The target is a MafI family immunity protein from Pseudomonas.

Target sequence: MSRDDVFVEKSLTALLEELESQPEMAIFFASDILGYEDTLSNIREWLEDDGEYGLAYEVMVSLLERFDFKISGKSAVRLLEVGLYFGYKTDLESDRDLDWRT

Starting nanobody, numbered sequentially along the chain: QVQLVESGGGLVQAGGSLRLSCAASGRLFSSAVMGWFRRAPGKEREFVATISSRGDMTFYTDSVKGRFTISRDHAKNTVSLQMNSLRPEDTAVYYCAAGFFIVPDDYSGFYLYWGQGTRVTVSA

Structure prediction before any mutation:
Amino acid sequence: MSRDDVFVEKSLTALLEELESQPEMAIFFASDILGYEDTLSNIREWLEDDGEYGLAYEVMVSLLERFDFKISGKSAVRLLEVGLYFGYKTDLESDRDLDWRT
Amino acid sequence: QVQLVESGGGLVQAGGSLRLSCAASGRLFSSAVMGWFRRAPGKEREFVATISSRGDMTFYTDSVKGRFTISRDHAKNTVSLQMNSLRPEDTAVYYCAAGFFIVPDDYSGFYLYWGQGTRVTVSA
Repeated sequence: MSRDDVFVEKSLTALLEELESQPEMAIFFASDILGYEDTLSNIREWLEDDGEYGLAYEVMVSLLERFDFKISGKSAVRLLEVGLYFGYKTDLESDRDLDWRT
Repeated sequence: QVQLVESGGGLVQAGGSLRLSCAASGRLFSSAVMGWFRRAPGKEREFVATISSRGDMTFYTDSVKGRFTISRDHAKNTVSLQMNSLRPEDTAVYYCAAGFFIVPDDYSGFYLYWGQGTRVTVSA
């Protein structure tokens, strides 16, 4: 596991802990299909067991876009940093996207 | 990233059947809620069916209930849509989608990964 992977994992884990501390948000999930607890548990498995940091990032960004979770300014900055890391890595691998970081 | 590839589309007479299949790549498949959506010519994409990550819960839009069956095979990382008693109004491009959370009032807004679609044409 690279040093960058450790930073990403720690940053996303800290954000996940903030989401887990807001169980009142569960009422906004369609719990009959995939509820709040199962959603966050899946993310934790991706981070801790599977090394699927890209997916965890994308799902957490989507959760923040769709739900009114409260997050600290520190977590917001770390999430931005993780997003920049993935954008930079994607550009190097694809060599197709000249947008500076969308 | 997750990639989804649909297959099984084609031309069929009204009253006939088709089975759509969606192959998923990536090891997150077992955690995903899977869905089928369709887009008819000139219309917005609409929800058709969804299946829970474990496969024990399904939900269908009213117009397909009793005619369509969604299923998944965790061993093969596939999801299928069995479409029976097809009607001309079922004509659309069908998309497979993978999601990781659900908002009750906007099933299309939850899905992060989408296939390119497979065309189904039902002739009268």

All structures and changes in binding described here are predictions, not measurements.

## Mutant 1: F110Q + L112I

In the nanobody's third binding loop, CDR3, an aromatic ring becomes a polar amide and a leucine becomes its isomer. The starting design has no reliable placement on the target, so the old residues' partners are unknown. Predicted binding stays about the same. The mutant cannot be placed either, and the start remains the running best.

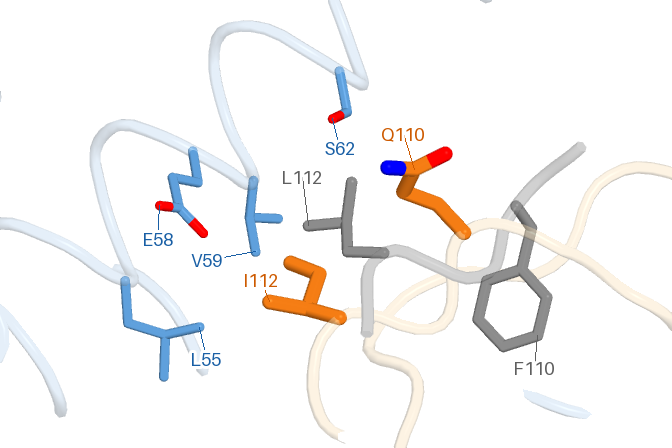
L112I and F110Q near target L55, E58, V59 and S62, with old side chains in gray, new ones in orange and target residues in blue. Throughout, dashed lines are the polar contacts of just the one model drawn; some don't hold up in repeat predictions, and the text doesn't count them.

## Mutant 2: F101P + I102M

Two CDR3 neighbors with no assignable contacts become proline and methionine. The result is a predicted loss. Proline may restrict the loop unfavorably, but the pose is still uncertain and the two effects cannot be separated.

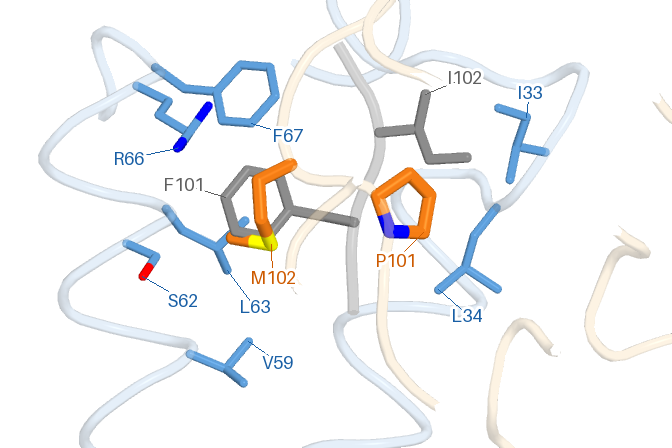
F101P and I102M, with target residues including I33, L34, L63 and F67.

## Mutant 3: F101S + L112H

Again working from the start, two hydrophobic CDR3 residues turn polar. This mutant is less likely to bind, by the model. Losing nonpolar surface could be the cause, though there is no dependable structure to check that against.

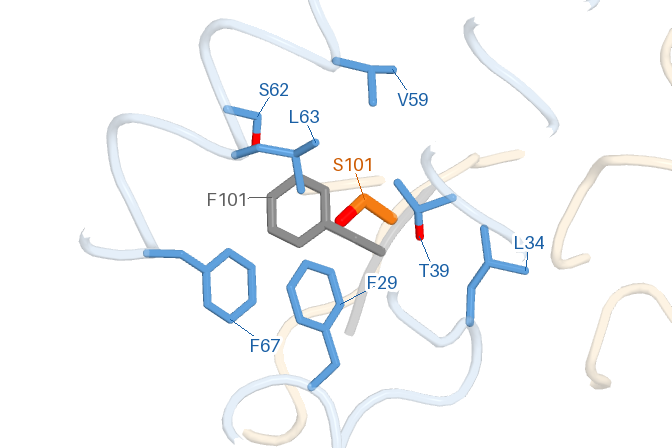
F101S, with target residues including F29, V59, L63 and F67.

## Mutant 4: F100W + L112E

CDR3 gets a larger ring at 100 and a negative charge at 112. Predicted binding falls. With the nanobody's position still unresolved, either the bulk or the charge might be responsible.

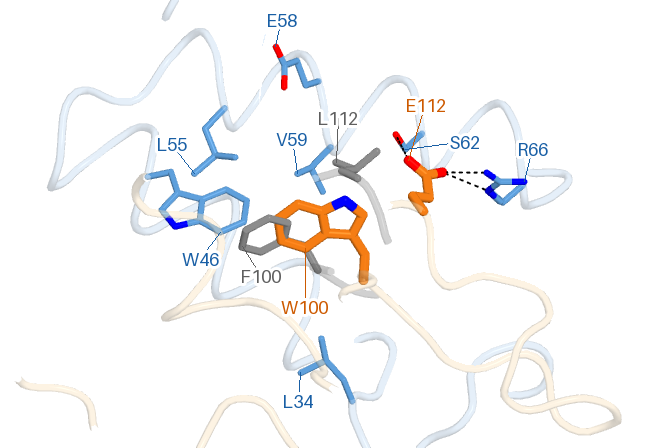
F100W and L112E, with target residues including W46, L55, E58 and V59.

## Mutant 5: F101I + G109L

The ring at binder position 101 gives way to a branched aliphatic group, and a CDR3 glycine gains a side chain. The prediction is essentially unchanged, and no clear pose emerges. This hints that position 101 can do without an aromatic ring, unless G109L is compensating.

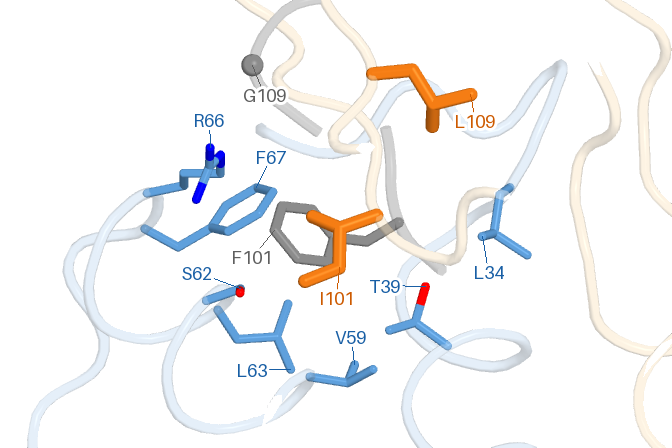
F101I and G109L, with target residues including S62, L63, R66 and F67.

## Mutant 6: F100L + F101H

The adjacent CDR3 phenylalanines, their partners unknown, become leucine and the more polar histidine. The model makes this nanobody less likely to bind. A smaller hydrophobic surface is a plausible reason, but no trustworthy contacts are available to support it.

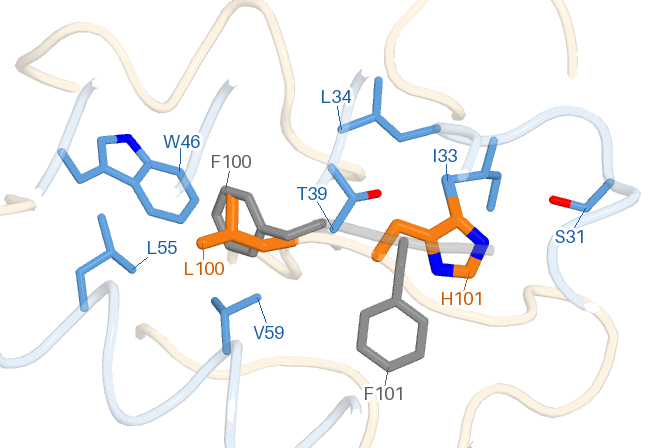
F101H and F100L, with target residues including L34, W46, L55 and V59.

## Mutant 7: S31R + F100Y

This pair adds a positive charge to CDR1 and a hydroxyl to the ring at 100 in CDR3. There is no appreciable predicted gain or loss. The binding mode stays undefined, and the starting design is still the running best.

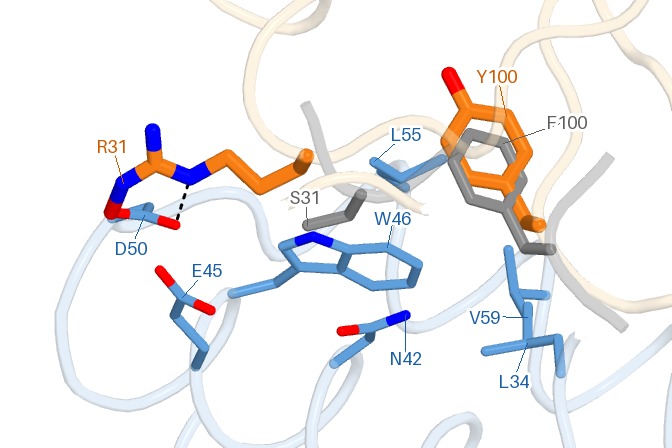
F100Y and S31R, with target residues including N42, E45, W46 and D50.

## Mutant 8: P104R

A CDR3 proline, whose contacts are likewise undetermined, becomes arginine. The predicted gain is large, and this mutant becomes the running best.

The nanobody now has a well-defined pose. R104 hydrogen-bonds to the backbone of target I27, forms a backbone-to-backbone hydrogen bond with target F28, and rests against F28 and F29. Proline has no amide hydrogen and limits backbone geometry, so removing it may matter as much as adding arginine.

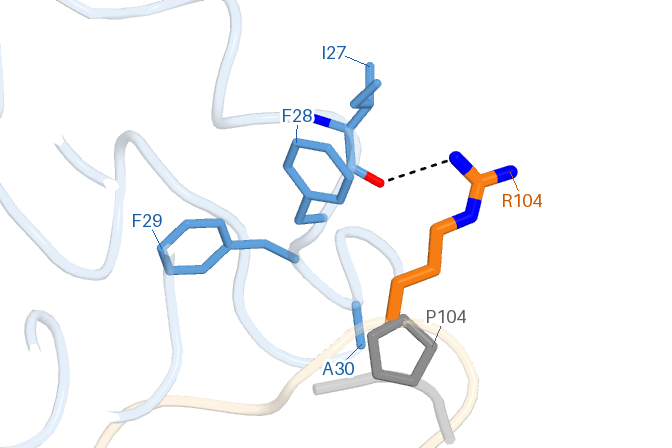
P104R beside target I27, F28, F29 and A30.

## Mutant 9: Y107V

With R104 carried forward, CDR3's Y107 lies against target I33. Shrinking it to valine leaves predicted binding about level, and the mutation is not kept. V107 still reaches I33, which suggests that a small nonpolar group is enough for this contact.

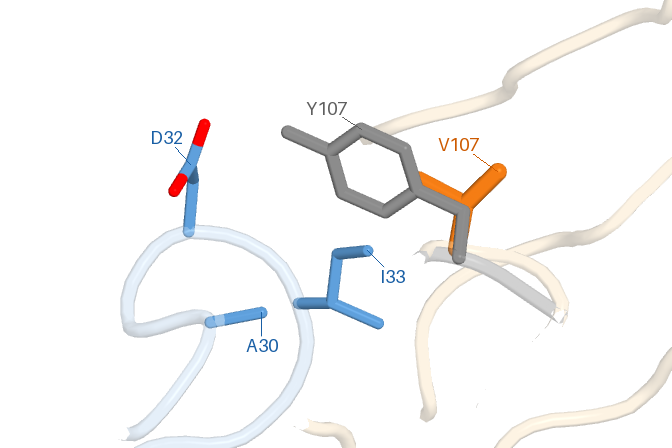
Y107V beside target A30, D32 and I33.

## Mutant 10: L112V

Binder L112, which only grazes target L55, E58, V59 and S62, is shortened by one carbon. The modelled interface deteriorates, so leucine stays. V112 has no consistent contact with the target. Leucine's reach toward this helix may be worth more than its light touch suggests, or valine's branching near the backbone may disturb the loop.

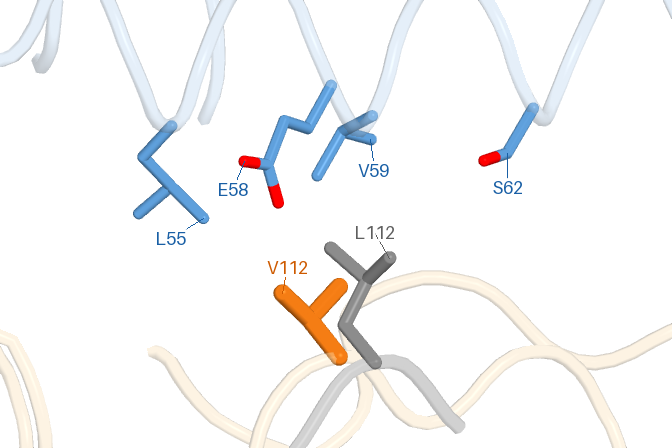
L112V beside target L55, E58, V59 and S62.

## Mutant 11: S52D + I102F

S52 in CDR2 touches target I33, while I102 in CDR3 sits against target A30 and shares a backbone hydrogen bond with it. Changing them to aspartate and phenylalanine brings a predicted gain, and both join the running best.

D52 still touches I33. F102 keeps the backbone bond and now lies against target I33 and L34, although binder M57 loses its contact with target D32. A broad ring covering two hydrophobic loop residues is an appealing explanation, but neither mutation is tested alone.

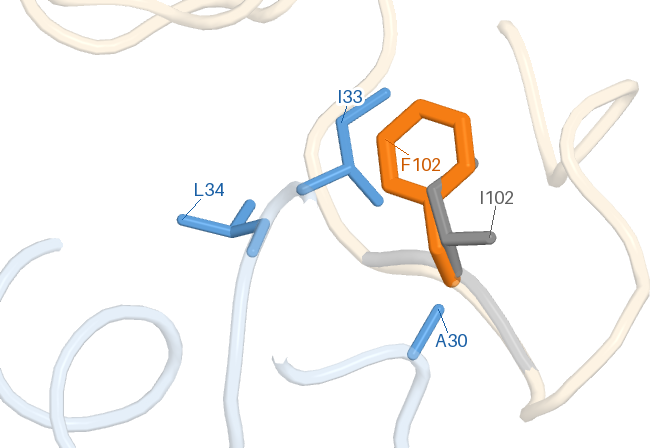
I102F beside target A30, I33 and L34.

## Mutant 12: R27G

R27 in CDR1 forms a salt bridge with target D50, and glycine removes that side chain entirely. By the model, the mutant is about as likely to bind as before, so the running best keeps R27.

G27 makes no lasting contact, while binder Y107 picks one up with target I33. The salt bridge seems to add little, as is common when water competes for the charges.

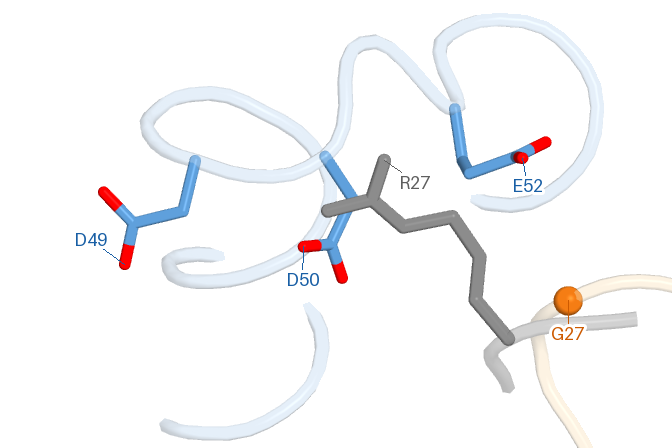
R27G beside target D49, D50 and E52.

## Mutant 13: Y107W + F110V

Binder Y107 touches and hydrogen-bonds to target D32, and binder F110 leans on target S62 and R66. Enlarging the first and shrinking the second makes little predicted difference, and neither mutation is kept.

W107 only brushes target I33, and V110 only brushes R66, while binder L112 gains a contact with target V59. The old contacts may be dispensable, or the new one may offset their loss.

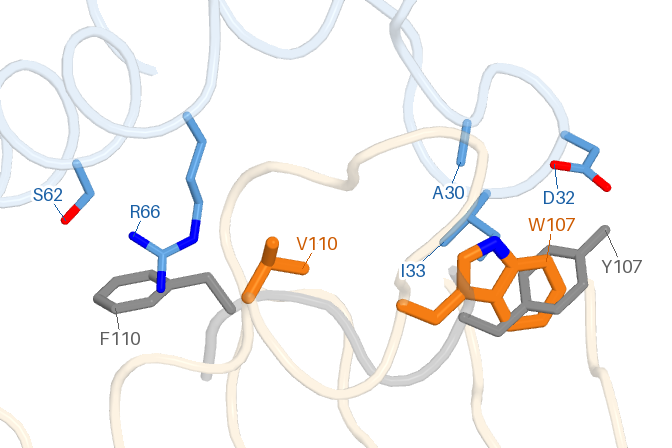
F110V and Y107W beside target A30, D32, I33, S62 and R66.

## Mutant 14: F59H + F101V

F59, on the CDR2 side, rests on target D32 and I33. F101 in CDR3 meets target S62, L63, R66 and F67. With histidine and valine in their places, the modelled interface improves, giving a new running best.

H59 hydrogen-bonds to D32 and still touches I33, while V101 keeps the hydrophobic partners L63 and F67. Binder M57, V103 and Y107 gain contacts with target D32, R66 and I33, respectively. Histidine probably suits an acidic neighbor better than phenylalanine does, and valine may let CDR3 settle closer, but the credit cannot be divided.

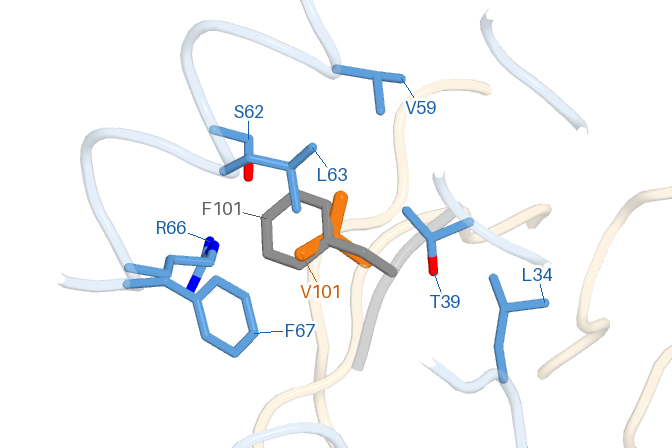
F101V, with target residues including S62, L63, R66 and F67.

## Mutant 15: R104P + Y107F

Binder R104 hydrogen-bonds to the target backbone at I27 and F28. Binder Y107 touches target A30, D32 and I33 and hydrogen-bonds to D32. Restoring proline and removing the tyrosine hydroxyl causes a large predicted loss, and the pair is dropped.

P104 touches target F28, F29 and A30, and F107 touches I33, but the hydrogen bonds at both positions are gone. Binder T50, D52 and V103 lose contacts, while CDR1 gains some with target N42 and W46, suggesting a shifted pose. Proline is the likelier culprit, since P104R alone had a large effect and other replacements of Y107 were tolerated.

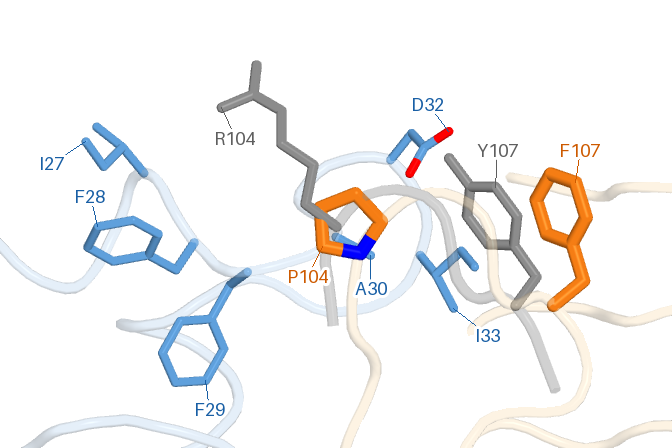
R104P and Y107F beside target I27, F28, F29, A30, D32 and I33.

## Mutant 16: R27K + V101T

Binder R27 pairs with target D50, and binder V101 sits against target L63 and F67. Lysine preserves the charge of one, and threonine the shape of the other. Predicted binding holds steady, and the running best is unchanged.

K27 retains the salt bridge. T101 still touches F67 and trades the L63 contact for a hydrogen bond to target S62, which may repay the cost of adding a polar group.

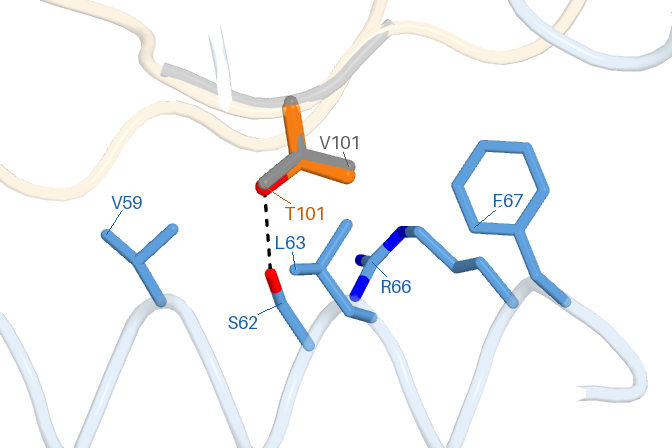
V101T beside target V59, S62, L63, R66 and F67.

## Mutant 17: F102W + Y113F

Binder F102 covers target I33 and L34 and bonds to the backbone of A30, while Y113, at the end of CDR3, skims target L55. With tryptophan at 102 and phenylalanine at 113, the nanobody is less likely to bind, by the model, and neither is kept.

W102 has the same partners as before and F113 sits more firmly on L55, but binder T50 loses touch with target I33. The bigger ring might crowd that region, though the contacts do not clearly explain the loss.

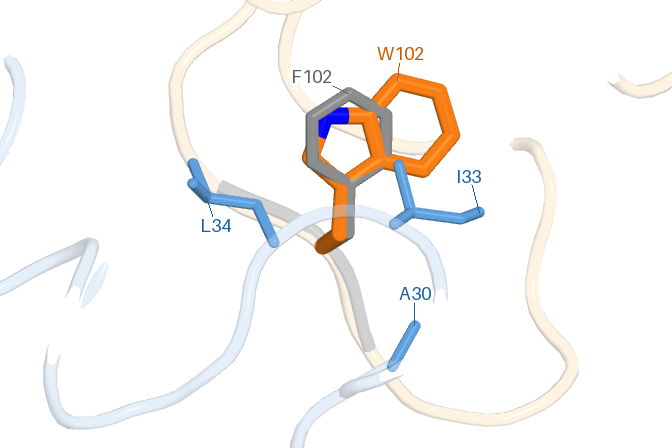
F102W beside target A30, I33 and L34.

## Mutant 18: Y113D

Binder Y113, with its glancing contact on target L55, now changes alone to a small acidic residue. The outcome is a predicted tie, and tyrosine stays. D113 has no persistent partner on the target, so this position appears to contribute little.

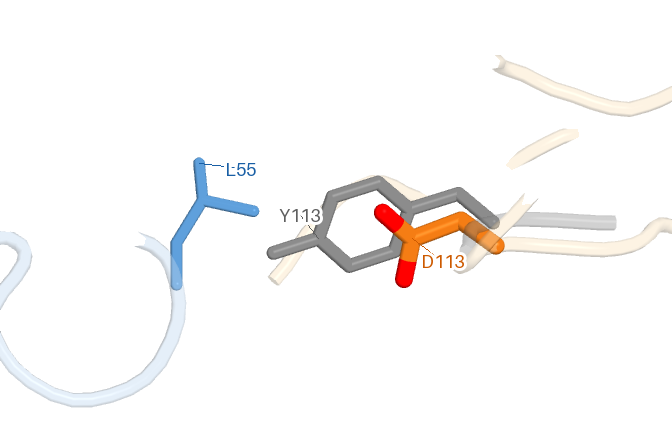
Y113D beside target L55.

## The best design and what the target favors

The best design overall is mutant 14, which carries S52D + F59H + F101V + I102F + P104R. It shows a large predicted gain over the start and has a confidently modelled interface.

Its sequence: QVQLVESGGGLVQAGGSLRLSCAASGRLFSSAVMGWFRRAPGKEREFVATIDSRGDMTHYTDSVKGRFTISRDHAKNTVSLQMNSLRPEDTAVYYCAAGFVFVRDDYSGFYLYWGQGTRVTVSA

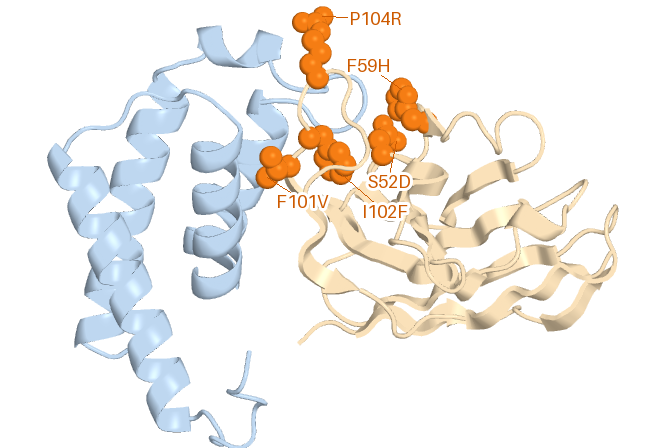
The final complex, with the target in pale blue, the binder in pale orange and side chains that differ from the start as orange spheres.

Above all, the predictions favor a CDR3 that can hydrogen-bond to the target's backbone from I27 to A30. Binder R104 and F102 supply those bonds, and arginine in place of proline at 104 is the one gain traced to a single mutation.

The neighboring target loop appears to want nonpolar cover for I33 and L34 and hydrogen-bond donors for D32. Binder F102 provides cover along with V33, T50 and D52, while H59 and Y107 bond to D32. The support for D52, H59, V101 and F102 comes from paired mutations.

On the target's helical surface, the favored design uses hydrophobic side chains. Binder F100 meets target W46, L55 and V59, and a compact valine at 101 meets target L63 and F67, with threonine also tolerated. Leucine at 112 is preferred to the shorter valine. Binder positions 27, 107, 110 and 113 accept quite different side chains with little predicted effect.

The main thing to avoid is proline at 104, followed by valine at 112. Tryptophan at 100 or 102, proline, serine or histidine at 101, and histidine or glutamate at 112 also deserve caution, although each appears only as half of a pair with a predicted loss.